# Side-chain substitutions in a nanobody modelled against a DUF448 protein

The target was a DUF448 domain-containing protein from Auritidibacter, possibly a single domain of it: MGSRLPVRTCIGCRAQQETPNLVRCACDMTADTRFVVVDWQRKLPGRGAWIHPNTQCVRRAVKSGAFHRAFRTRVNAESLRAVEAEFSKVLGELNQGQESGSKI

The starting binder was a nanobody (VHH): QVQLQESGGGLVQPGGSLRLSCAASGSISRIISMGWYRQTPGNQRELVATINLAGNTDYADSLKGRFTISRENAENTVYLQMNSLKPEDTAIYYCKYHLIRRNEPGKDYWGQGTQVTVSS

Modelled complex:
Amino acid sequence: MGSRLPVRTCIGCRAQQETPNLVRCACDMTADTRFVVVDWQRKLPGRGAWIHPNTQCVRRAVKSGAFHRAFRTRVNAESLRAVEAEFSKVLGELNQGQESGSKI
Amino acid sequence: QVQLQESGGGLVQPGGSLRLSCAASGSISRIISMGWYRQTPGNQRELVATINLAGNTDYADSLKGRFTISRENAENTVYLQMNSLKPEDTAIYYCKYHLIRRNEPGKDYWGQGTQVTVSS
Repeated sequence: MGSRLPVRTCIGCRAQQETPNLVRCACDMTADTRFVVVDWQRKLPGRGAWIHPNTQCVRRAVKSGAFHRAFRTRVNAESLRAVEAEFSKVLGELNQGQESGSKI
Repeated sequence: QVQLQESGGGLVQPGGSLRLSCAASGSISRIISMGWYRQTPGNQRELVATINLAGNTDYADSLKGRFTISRENAENTVYLQMNSLKPEDTAIYYCKYHLIRRNEPGKDYWGQGTQVTVSS
């Protein structure tokens, strides 16, 4: 029981995964902007949406309206593009130091 | 081709400490998470601890406070500091890395295991 990780469903591809293999996204429901942000530290309050950190799953989630459903509100479209860009950038930059820390 | 090399296991007395390490080498793509699991004879491999690319940690409830997972990104290495060891911590400890490429599903890679024995 306590030796098993929580399992979440990726809102992009609908696959179930242990939480370390997904990334949490949160929406600031206290702001009129309804921005979706990547919650890397799992510290942001409120409802979360879990997704594979790749562009395919983000694009599927955007096209299917999954972020709107997960947060039960119409979320800011520009912020969803920013989430996709953040995954692309972070994945490239964290490419195991073999590509060196000079990559920006 | 990814290779995981575990080290740091061995024999220790109850109350003692060990530090396990696991270094990844080869064609390392994106590491999404790293973790430690353990297995005793006749039982399934069980979670010990995980750490994700953002530094979030997860521990098996019974081990929290005694074990600490950490990582060294520049070396593609994950560590497990085990304190206050008990005979029931005796097991083979395996490291696991979950790697992902840009447009492909993630894949798990496992180490060969390192024995930890806690006995007087």

Residues are numbered sequentially along each chain, not by an antibody scheme. All structures and outcomes here are computational predictions, and real binding may differ.

In the starting model, the binder's CDR1 lay against target helix residues V90, L91 and L94 and loop residues P20, N21 and P53. CDR2 met target L5, P20 and the W40–R42 loop, CDR3 reached target E18, N21 and N54, and the framework touched target S3 and L5. Each variant was built on and compared with the reference, the best design up to that point. All substitutions were in the binder.

1. R102→E was predicted to bind better. In CDR3, the arginine had only grazed target N54, T55 and S88, and the glutamate was similarly peripheral, near target N54 and Q56. Reversing the charge may have suited the many arginines of the target, but no direct contact explained the gain. This variant became the reference.

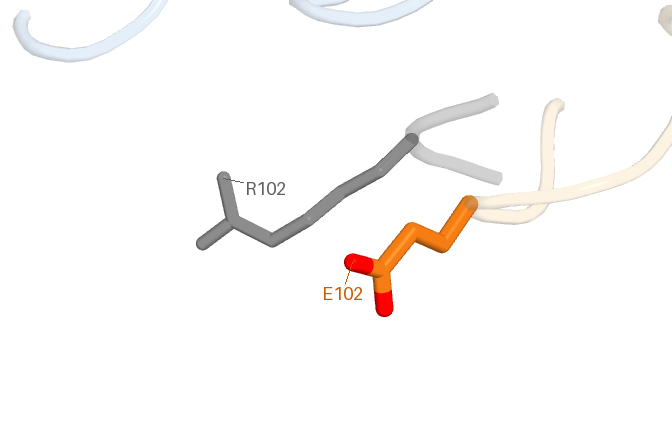
R102→E, with the old binder laid onto the new pose and no target residue near enough to draw; close-ups show old side chains in gray, new ones in orange and target residues in blue. The close-ups each come from a single predicted structure, whose polar contacts are dashed; the discussion ignores those that don't recur across predictions.

2. L53→P + N103→L was predicted to bind far worse. The CDR2 leucine had rested against target W40 and L94, while N103 in CDR3 had scarcely reached target Q56. The variant could not be placed reliably on the target. Proline offers less hydrophobic reach and constrains the backbone, making it the likelier cause, although the two effects were not separated. Neither substitution was kept.

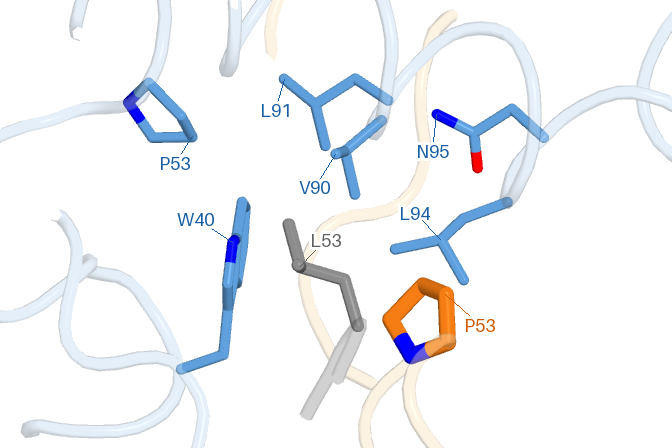
L53→P in the binder, with target W40, P53, V90, L91, L94 and N95.

3. I31→R was inferior by the score. The CDR1 isoleucine had made no consistent contact with the target. Arginine formed a hydrogen bond to target Q98, but the binder also shifted. An exposed hydrogen bond competes with water and may have been worth too little to offset that rearrangement. I31 was retained.

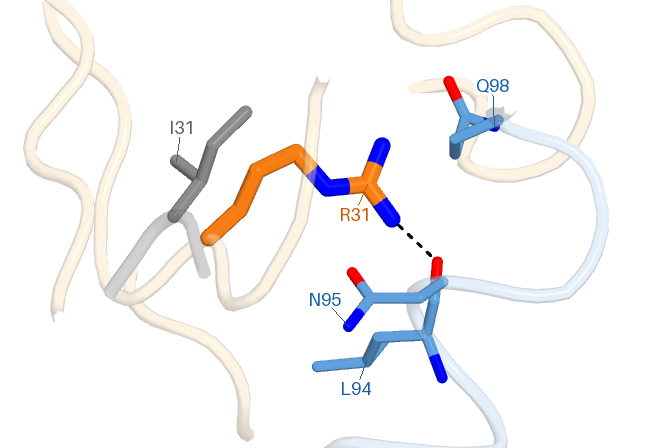
I31→R, with target L94, N95 and Q98.

4. N103→D left predicted binding essentially unchanged. Both side chains merely brushed target Q56. They are nearly identical in shape, and the added negative charge found no partner at this edge of the interface. The reference kept its asparagine.

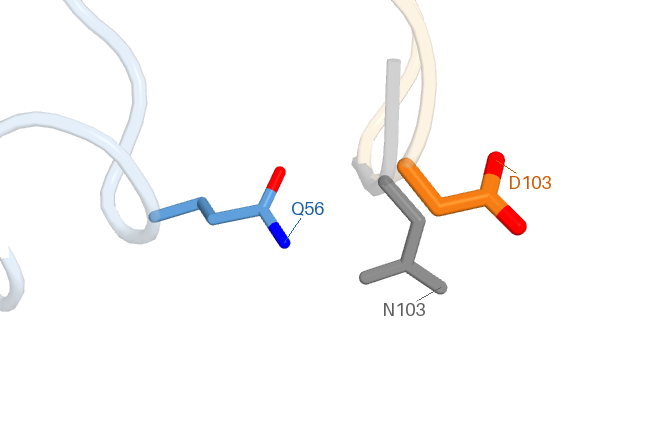
N103→D, with target Q56.

5. K96→R + G106→N was predicted to diminish binding. Both positions lay in CDR3. Arginine preserved the lysine's salt bridge to target E18, and asparagine packed against and hydrogen-bonded to target H52, where glycine had only skimmed target Q17 and H52. The binder moved, however: its I100 gained contact with target P53, while its N56 lost a hydrogen bond to the target W40 backbone. The added bulk may have helped CDR3 at the expense of CDR2, but neither substitution could be blamed individually. Both were dropped.

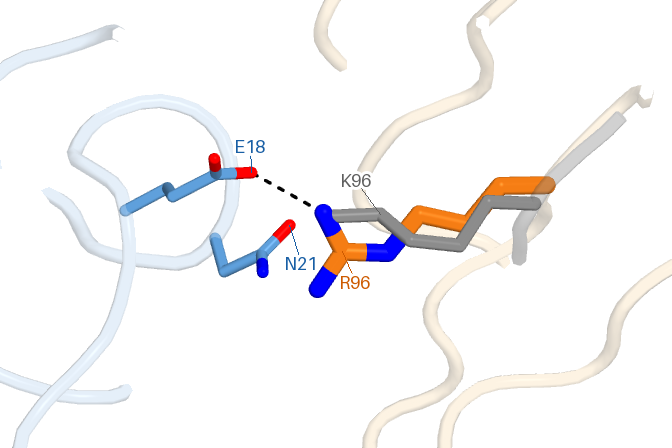
K96→R, with target E18 and N21.

6. L53→F + R101→T was predicted to bind far better. Leucine had reached target W40 and L94, whereas phenylalanine also engaged target V23, P53 and V90, a hydrophobic cluster well suited to a broad aromatic ring. In CDR3, threonine made no regular contact, replacing an arginine that had only grazed target N54.

As the pose adjusted, binder R30 gained packing against target L94, and binder N52 formed a hydrogen bond to the target P20 backbone. Binder D58 lost its salt bridge to target R42, and binder I100 left target H52 and N54. The contacts pointed to phenylalanine as the main contributor, though this pairing did not isolate it. Both substitutions entered the reference.

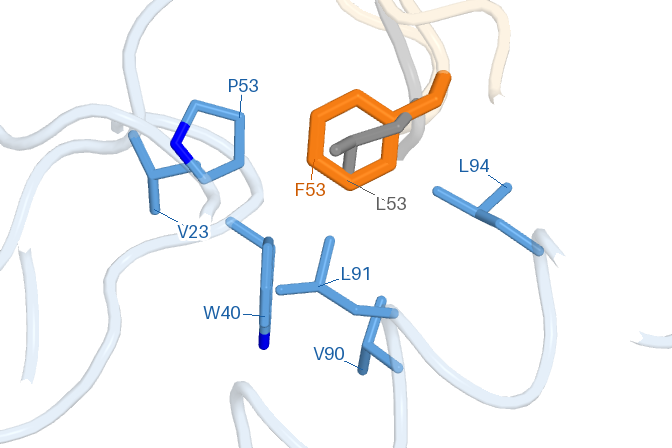
L53→F in the binder, with target V23, W40, P53, V90, L91 and L94.

7. I31→R, tested on the new reference, was again predicted to bind worse. Isoleucine had lain at the fringe of target Q98, and arginine made only glancing contact with target L94 and Q98. Arginine had now lowered the score both with and without a hydrogen bond, and the contacts gave no clear reason. I31 stayed.

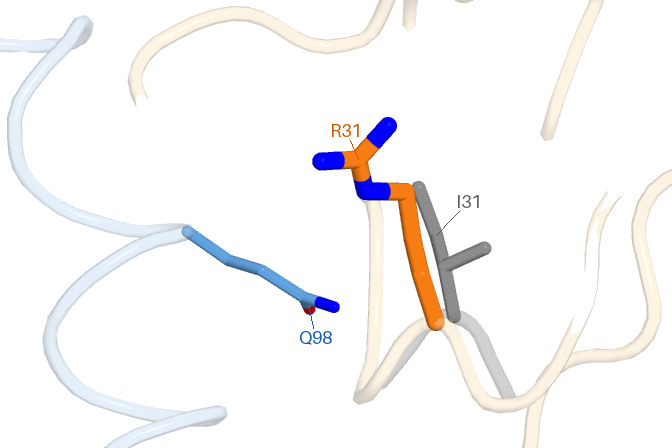
I31→R, with target Q98.

8. With N56→I, the modelled interface deteriorated sharply. This CDR2 asparagine had hydrogen-bonded to the target W40 backbone and to target R42, against which it also packed. Isoleucine, which has no polar side-chain group, only rested on target Q41, and binder N52 lost its bond to the target P20 backbone. The framework gained contacts, from binder Y37 to target E18 and from binder E46 and L47 to target S3, but these apparently could not replace the CDR2 hydrogen bonds. The substitution was rejected.

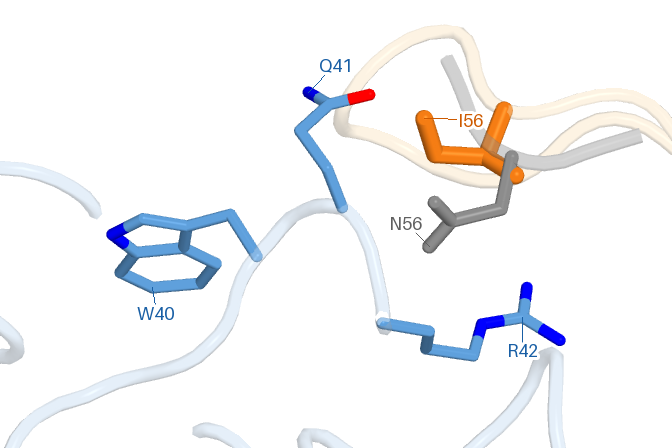
N56→I, with target W40, Q41 and R42.

9. F53→V + A54→V was far inferior by the score, and no dependable binding pose emerged. In CDR2, the phenylalanine had spanned target V23, W40, P53, V90 and L94, while the alanine had lightly touched target W40. Valine could have been too short at the first position, too bulky at the second, or both. The reference was unchanged.

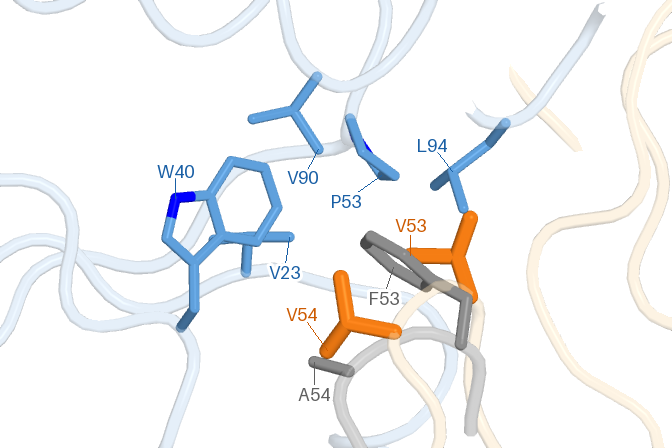
F53→V + A54→V in the binder, with target V23, W40, P53, V90 and L94.

10. I31→M + T50→P was predicted to bind much worse, leaving the binder's placement uncertain. Neither original residue had made much contact: I31 lay near target Q98, and T50, at the start of CDR2, near target L5 and P20. Proline removes a backbone hydrogen-bond donor and may have distorted the strand supporting CDR2, but an effect of methionine could not be excluded. Both were discarded.

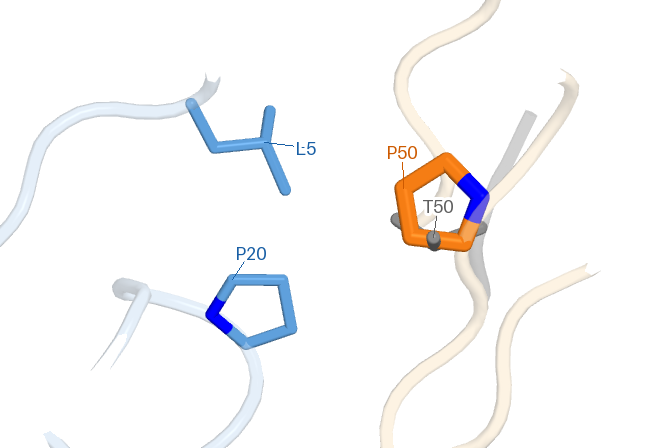
T50→P, with target L5 and P20.

11. D58→L was predicted to diminish binding greatly, and the model settled on no credible pose. The CDR2 aspartate had packed against target L5, a neighbour that might seem to suit leucine. Its salt bridge to target R42 was already absent from the reference, so loss of that bond was not the explanation. A short, charged side chain may simply have fitted this location better. D58 was retained.

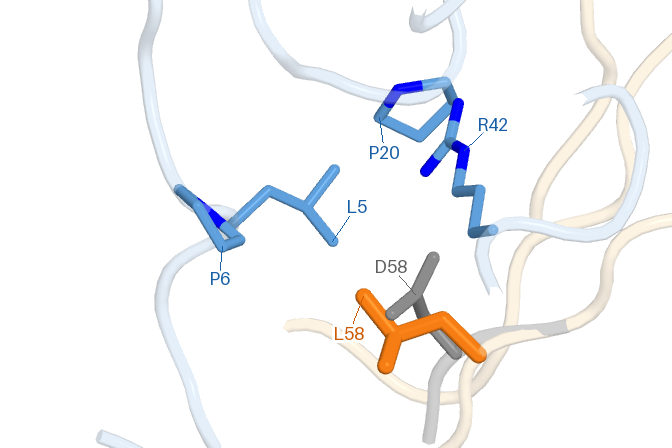
D58→L, with target L5, P6, P20 and R42.

12. N52→Y + K96→N was predicted to bind far worse, with no well-defined complex. N52 in CDR2 had packed against target P20 and hydrogen-bonded to its backbone, and K96 in CDR3 had paired with target E18. Tyrosine is much larger than asparagine, while the short, neutral residue at position 96 could not form a salt bridge. Either change might have been sufficient, and neither was carried forward.

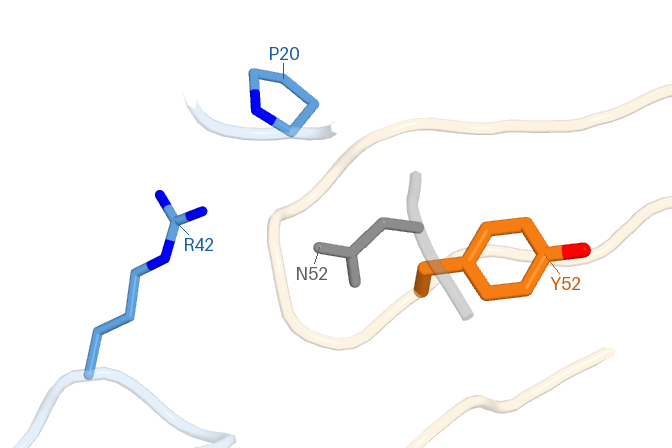
N52→Y, with target P20 and R42.

13. With D58→M, the modelled interface deteriorated markedly. Methionine extended the aspartate's contact with target L5 to target P6 and P20, and binder H98 gained a hydrogen bond to target N21. Yet the binder shifted, and its N56 no longer packed against target R42. Together with the leucine result, this suggested that a larger, nonpolar residue suited position 58 poorly, even when it touched more of the target. The aspartate remained.

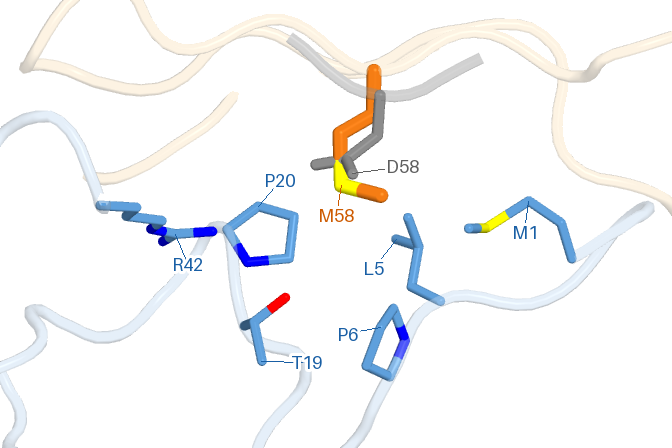
D58→M, with target L5, P6, P20 and R42 among the residues drawn.

14. F53→V alone was predicted to bind far worse and yielded no trustworthy pose. Valine is hydrophobic, but was probably too short to bridge target V23, W40, P53, V90 and L94 as the ring had. This substitution was therefore enough to account for the outcome of variant 9, leaving the effect of A54→V unresolved. Phenylalanine was kept.

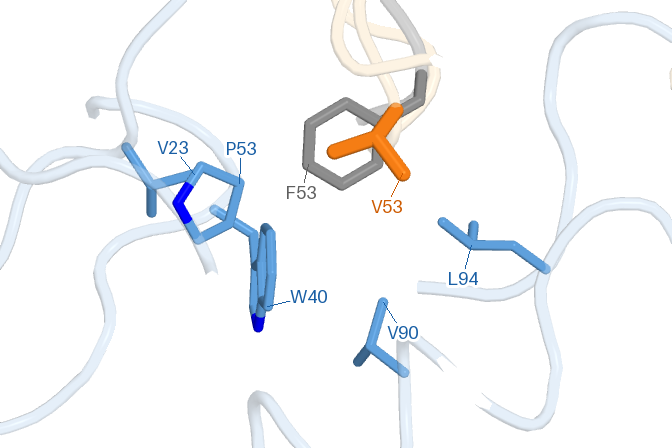
F53→V in the binder, with target V23, W40, P53, V90 and L94.

15. N52→R was far inferior by the score, and the binder could not be positioned with confidence. The compact asparagine had both lain against target P20 and bonded to its backbone. Arginine can also donate hydrogen bonds, but its length probably prevented the same geometry, and its charge may have been unwelcome near target R42. Crowding would also fit the earlier tyrosine variant. The reference retained N52.

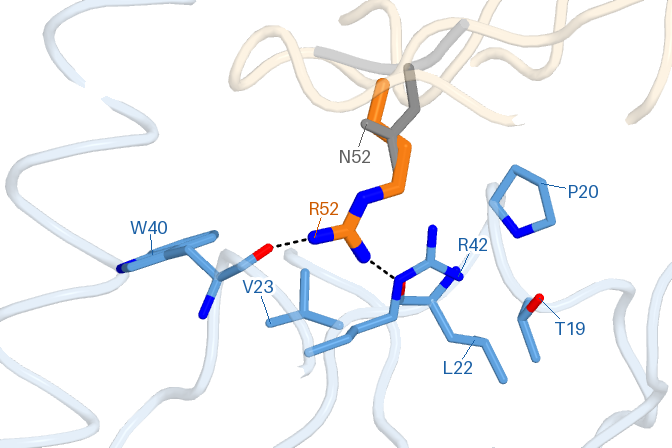
N52→R, with target P20, V23, W40 and R42 among the residues drawn.

16. R30→I was predicted to boost binding. The CDR1 arginine had packed against target L91, L94 and N95 and hydrogen-bonded to the L91 backbone. Isoleucine gave up that bond but kept the same packing partners, and its nonpolar side chain plausibly suited the two leucines better. The pose shifted, allowing a backbone-to-backbone hydrogen bond between binder S29 and target Q96, and a further hydrogen bond from framework N76 to the same target residue. This variant became the reference.

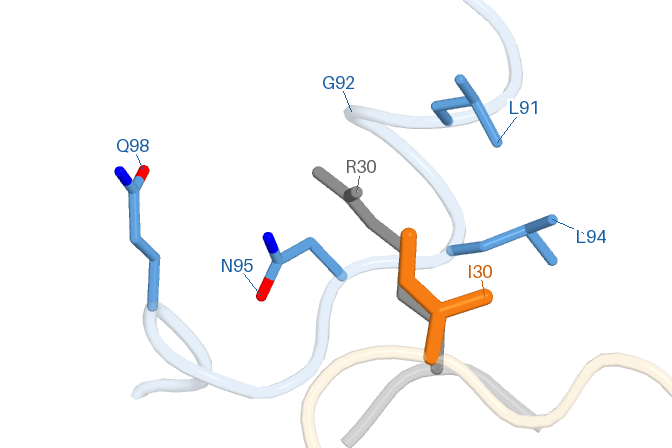
R30→I, with target L91, G92, L94, N95 and Q98.

The best design overall was variant 16, which carried R30→I + L53→F + R101→T + R102→E. It was predicted to bind far better than the starting nanobody, and its interface was modelled with confidence.

Final sequence: QVQLQESGGGLVQPGGSLRLSCAASGSISIIISMGWYRQTPGNQRELVATINFAGNTDYADSLKGRFTISRENAENTVYLQMNSLKPEDTAIYYCKYHLITENEPGKDYWGQGTQVTVSS

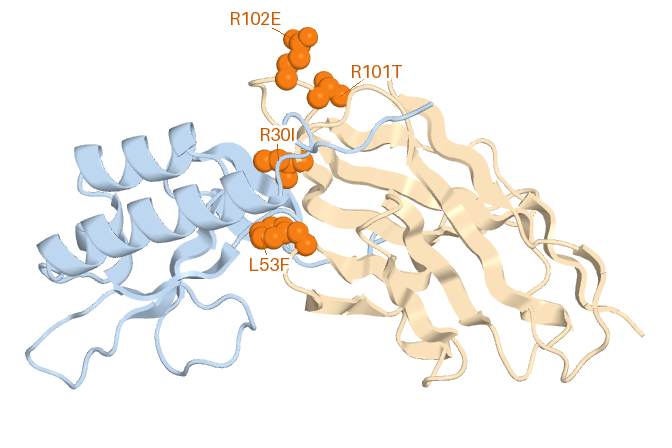
The whole final complex, with the target in pale blue, the binder in pale orange and side chains that differ from the start as orange spheres.

For this target, the predictions favored a hydrophobic anchor flanked by compact polar residues. Binder position 53 was best served by a large aromatic side chain against target V23, W40, P53 and L94, and position 30 by an aliphatic one against target L91 and L94. Asparagines at binder positions 52 and 56 supplied hydrogen bonds to the target P20 and W40 backbones and to target R42, and aspartate was preferred at position 58, beside target L5. Binder K96 kept its salt bridge to target E18, although it was never varied alone. Binder I32, S33 and H98 covered target P20, N21 and P53 between them, but were not tested. At the periphery, glutamate was favored over arginine at binder position 102.

The predictions disfavored valine at binder position 53, arginine at 31 or 52, isoleucine at 56, and leucine or methionine at 58. Proline at 50 or 53 and tyrosine at 52 were also suspect, though each was tested only alongside another substitution. Additional contacts were not sufficient in themselves, since several variants gained them and still scored worse when the CDR2 contacts with the target W40–R42 loop were disturbed.